The starting design is a 71-residue minibinder whose two helices lie against the helices of its target, a four-helix bundle protein from Xylariales.

Target sequence: MTSQTDLIVLIIRDFEENRRQFHTITGHSWRRRPSAEIAAIADGLNECLTFTRSGMEKPTSAAEYEMVEGMVDELEHMYYQAMNAWMRKTRIEYQLMLRIREIQHV

Starting design: MKEKEDRKKRREIIEKFKKYFRRPKRILEEIMGTDDREQLRQFDEELDKLFEEFLKSRREYRRVARKLKRD

Co-folded model of the target and the binder:
């Protein structure tokens, strides 16, 4: 059985890794990544969000609850931004595909 | 009470994003197998609509997020 303290340690570790992955697509960096890789980062954030929310079910203190709630807030924002980047990249890839087809007369 | 309602709204916006974001991927997969120019134009219009809806939701999300930061 996993104690609440052990759960929080795992949540923090998962959060930090997913935040690190998210920062590889911030600013203009998403432009260099295929849309599939951006989607994978968004999927990781979503899984992390679900896991982090489970840490709010049995908090051992108000400070712990507030810390986990803060991570949830950050994850929701990062997920939103990752999906925004994904949508923008997907549209660019589609428009590029259309231009290639125009050049090839197909 | 108000903060809890705003967090619920933010979560609902996030869940809407999850529900609708498979659609651009499906559209791209379908156009890989078609050469019909009219169908490709229709897909482009559909992607434009999805992007516009996302931008509208982005404004709503930012409004809710600003309220939560004030607390």

The binder's first helix runs from an acidic patch on the target (E69, D73, E76) along a largely hydrophobic strip (Y79, Y80, M83, W86, M87, Y94). Its second helix returns alongside, from target Y94 past R91 to Y80. Below, residues belong to the binder unless assigned to the target. All structures and changes in binding are computed predictions, not measurements.

## Variant 1

For I31V, M32E and R58Y, predicted binding is sharply down. In the starting design, I31 and M32 cover target M97 at the end of the first helix, while R58 in the second meets target Y80. The variant cannot be placed reliably, so its contacts offer no explanation.

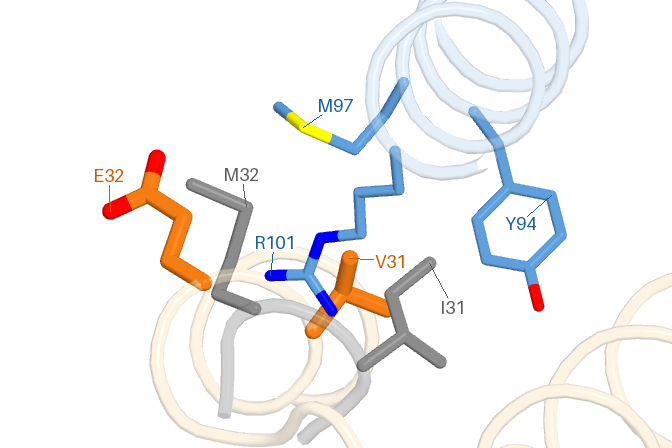
I31V and M32E near target Y94, M97 and R101, with old side chains gray, new ones orange and target residues blue. Only one of the repeated predictions is pictured each time, with dashes for its possible hydrogen bonds; the text goes by what most predictions agree on, which may be fewer bonds.

## Variant 2

Following R7Q and L28N, the complex shows impaired binding in the model. Neutral Q7 gives up the salt bridges to target E69 and D73, and polar N28 only grazes target T90 and Y94, where leucine rested. Either loss could loosen the first helix.

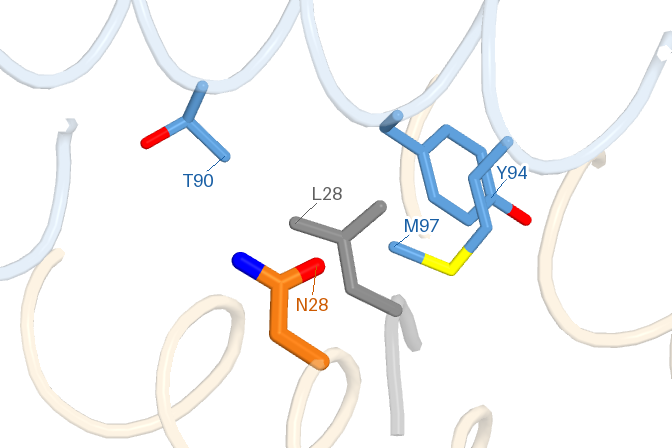
L28N beside target T90, Y94 and M97.

## Variant 3

Expected affinity with F21Y, D48W and F51I is compromised. Y21 gains hydrogen bonds to target D43 and the A39 backbone but leaves target W86. On the second helix, W48 cannot keep the salt bridge to target R91, while the smaller I51 still meets target M87. The losses may outweigh the new bonds.

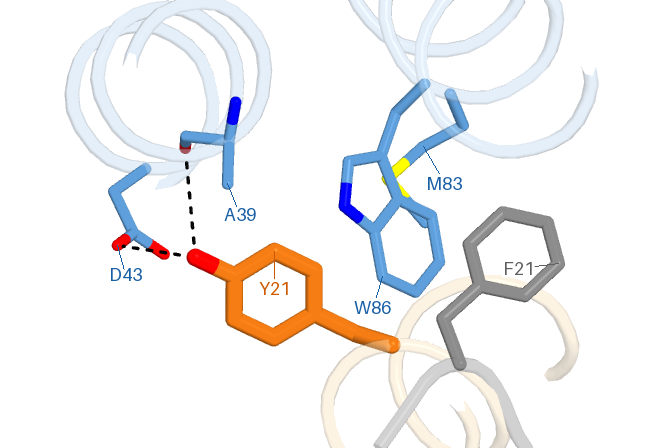
F21Y among target A39, D43, M83 and W86.

## Variant 4

The prediction for T34I and R37F is that binding goes down. Loop residue 34 keeps its backbone hydrogen bond to target R101. F37 forfeits arginine's salt bridge to target E102 and finds no lasting partner, which may be the costlier change.

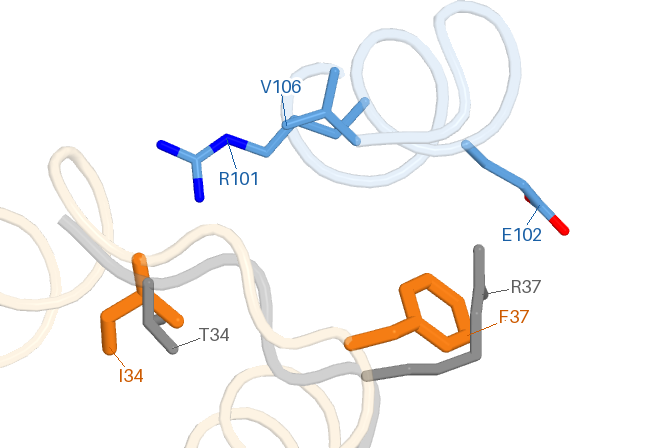
R37F and T34I near target R101, E102 and V106.

## Variant 5

Following I14L and F51Y, modelled binding improves. L14 fits against target E76, Y79 and Y80 as isoleucine did, while the ring at 51 stays on target M87 and shifts from target R88 to R91. Elsewhere, Y20 gains a backbone hydrogen bond to target W86 and K18 leaves target N46, suggesting that the first helix resettles. Both edits carry forward, and this design replaces the start as the current lead.

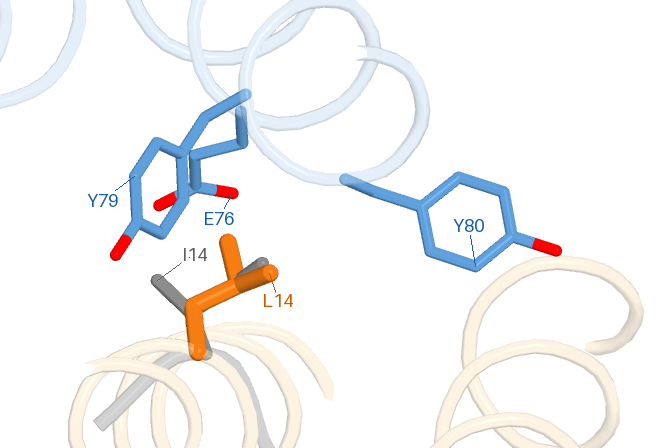
I14L beside target E76, Y79 and Y80.

## Variant 6

Computed affinity with R7K, F17L and R58V is essentially unaltered. K7 preserves the salt bridges to target E69 and D73. L17 and V58 both still touch target Y80, though they relinquish target Y79 and N84 respectively. Smaller side chains seem tolerable here, but the current lead stands.

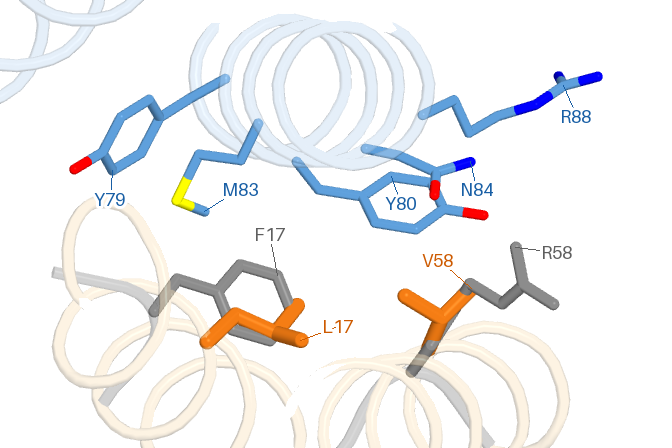
F17L and R58V near target Y79, Y80, M83 and N84.

## Variant 7

For R10E, F21Y and L28I, binding is predicted to fall steeply. In the current lead, R10 pairs with target D73 and E76, F21 lies against target M83 and W86, and L28 against target T90 and Y94. No dependable arrangement emerges for the variant, but repulsion between E10 and the acidic patch is a plausible cause.

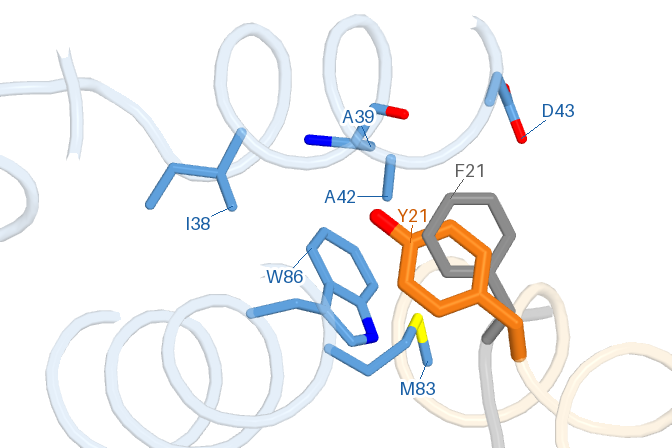
F21Y, laid onto the earlier design's pose, near target A39, A42, M83 and W86.

## Variant 8

Following R11Q, R58E and Y61W, predicted binding is severely impaired. Beforehand, R11 sits by target R53, R58 and Y61 rest on target Y80, and R58 hydrogen-bonds to target N84. The edits make the binder less positive and enlarge a ring, but its position becomes too uncertain to show which matters.

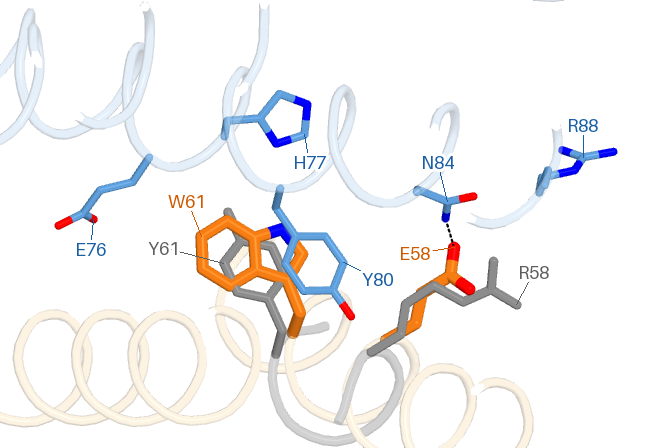
R58E and Y61W near target H77, Y80, N84 and R88.

## Variant 9

Modelled affinity with D44E and R58A is heavily compromised. The longer E44 still touches target Y94 but loses the hydrogen bond to it. A58 stays by target Y80 without arginine's bond to target N84. These losses, together with shifted contacts along the first helix, may account for the drop.

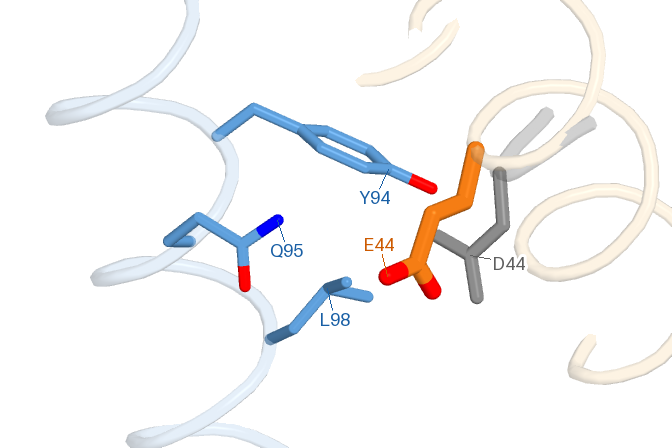
D44E beside target Y94, Q95 and L98.

## Variant 10

With L14S and F17Q, computed binding is far down. L14 and F17 cover the rings of target Y79 and Y80, and polar replacements would probably bury that surface poorly. The variant has no trustworthy placement to confirm this.

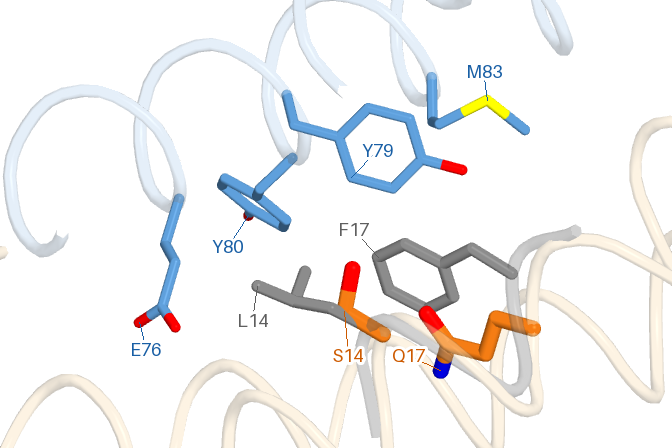
F17Q and L14S, laid onto the earlier design's pose, near target E76, Y79, Y80 and M83.

## Variant 11

Following L14M, F21I and Y51F, the complex shows about the same predicted binding. M14 and F51 keep their predecessors' partners, and I21 retains target M83 and W86 while leaving target A39 and A42. Hydrophobic character seems to matter more than exact shape across these swaps. The current lead remains.

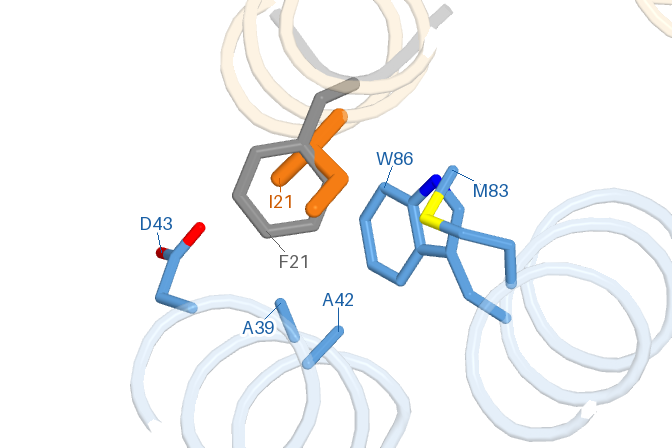
F21I among target A39, A42, M83 and W86.

## Variant 12

Expected affinity with L47F, D48E and Y61F is reduced. F47 reaches beyond target Y94 to T90 and R91, E48 forms a salt bridge with target R91, and F61 stays on target Y80. These local contacts do not explain the decline, although Y20 loses its backbone bond to target W86.

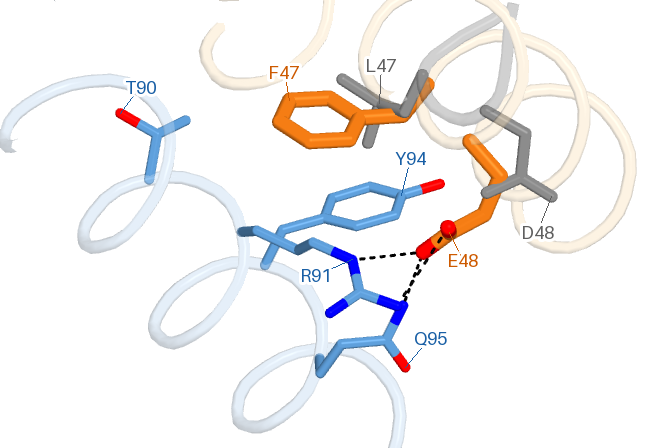
L47F and D48E near target T90, R91 and Y94.

## Variant 13

For R7K, P24A and E52D, predicted binding is up. K7 keeps the pairing with target E69 and D73. A24 settles against target W86 and M87, whereas proline met target T90, and D52 newly brushes target R91. Elsewhere, R11 and K25 gain salt bridges to target E76 and D43. Alanine suits a helix better than proline and may improve its seating, though that edit is not tested alone. This variant becomes the current lead.

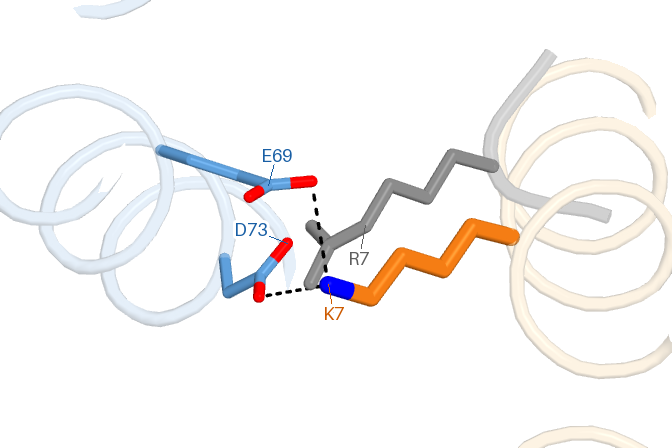
R7K beside target E69 and D73.

## Variant 14

Following F17L, F43Y and L55D, the modelled complex shows improved binding. L17 keeps target Y80 but releases target M83, which F54 now covers. Residue 43 has no stable partner before or after, and D55 loses leucine's faint contact with target R91. The contacts leave the gain largely unexplained, but all three edits enter the current lead.

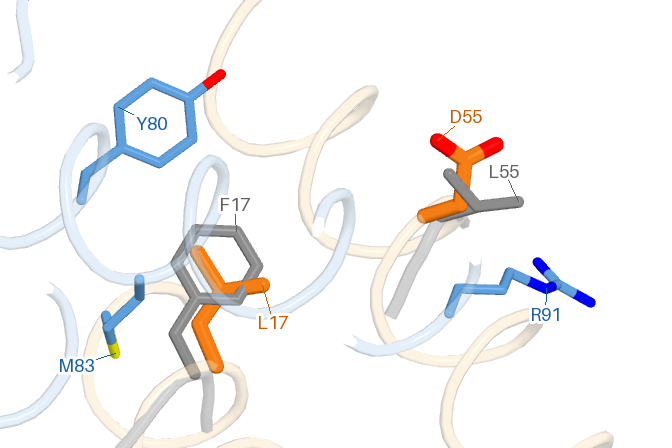
F17L and L55D near target Y80, M83 and R91.

## Variant 15

Computed affinity with M32A, D44E and R58A is little altered, so the current lead stays. A32 lets go of target M97, while A58 remains on target Y80. Unlike in variant 9, E44 keeps the hydrogen bond to target Y94, and R58 has no bond to target N84 left to lose. This may be why the same pair of edits is now tolerated.

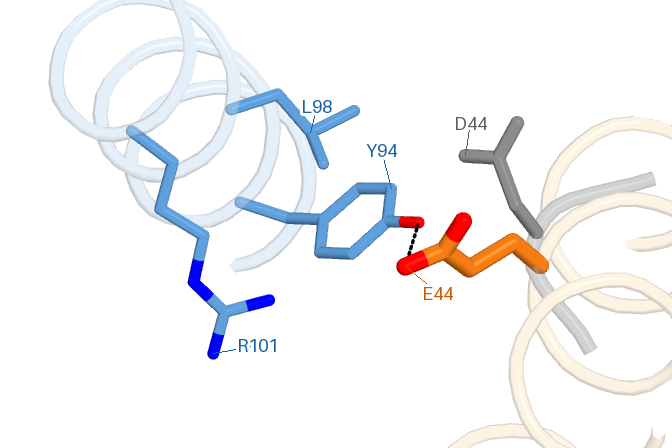
D44E near target Y94, L98 and R101.

## Variant 16

With L14W, R22N and M32I, binding is expected to fall. W14 extends to target M83, residue 22 exchanges a glancing contact with target N46 for one with target Y79, and I32 leaves target M97. R10 also loses its salt bridges to target D73 and E76, perhaps displaced by the bulky tryptophan one turn away.

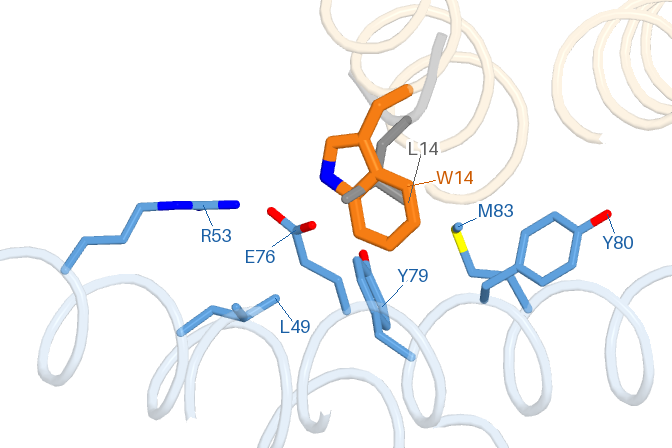
L14W among target E76, Y79, Y80 and M83.

## Variant 17

Following F21Y, L40Y and L50M, predicted binding is essentially unchanged. Y21 hydrogen-bonds to target D43 while keeping target M83 and W86, Y40 meets target R101 more fully, and residue 50 still only skims target M87. Loss of the R10 salt bridge to target E76 may offset the gains. The edits are not kept.

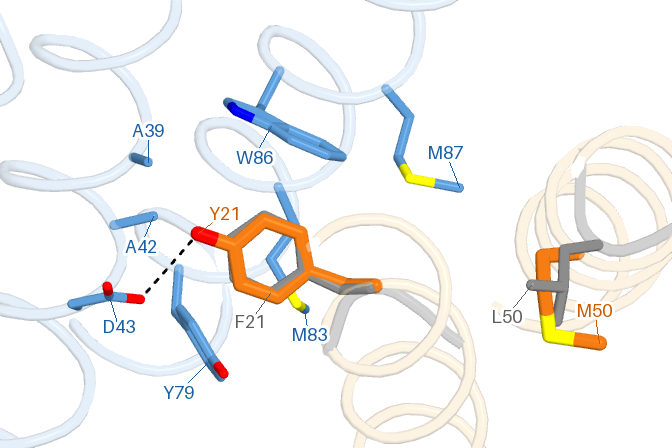
F21Y and L50M near target D43, M83, W86 and M87.

## What the target wants

The best design is variant 14, which carries R7K, I14L, F17L, P24A, F43Y, F51Y, E52D and L55D. It is predicted to bind far better than the start, with a confidently modelled interface.

Final design: MKEKEDKKKRREILEKLKKYFRRAKRILEEIMGTDDREQLRQYDEELDKLYDEFDKSRREYRRVARKLKRD

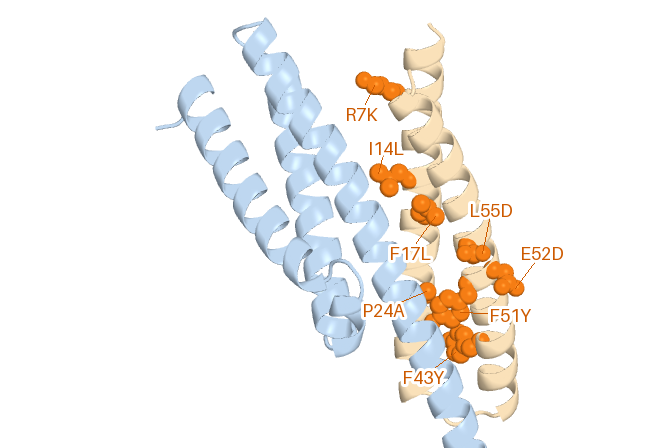
The final complex, with the target pale blue, the binder pale orange and side chains that differ from the start as orange spheres.

The predictions favor positive side chains at 7, 10 and 11, facing target E69, D73 and E76. Along the strip, they favor medium-sized hydrophobic residues at 14 and 28, aliphatic or aromatic ones at 17 and 21, and alanine at 24 against target W86 and M87. On the second helix, they favor an aromatic ring at 51 beside target M87 and R91, and an acid at 44 that hydrogen-bonds to target Y94. Positions 32 and 58 can accept smaller residues in some settings.

The changes to avoid are lost or reversed charge opposite the acidic patch, polar residues at 14, 17 or 28, and tryptophan at 14. Each appears only alongside other edits, so its individual cost remains an inference.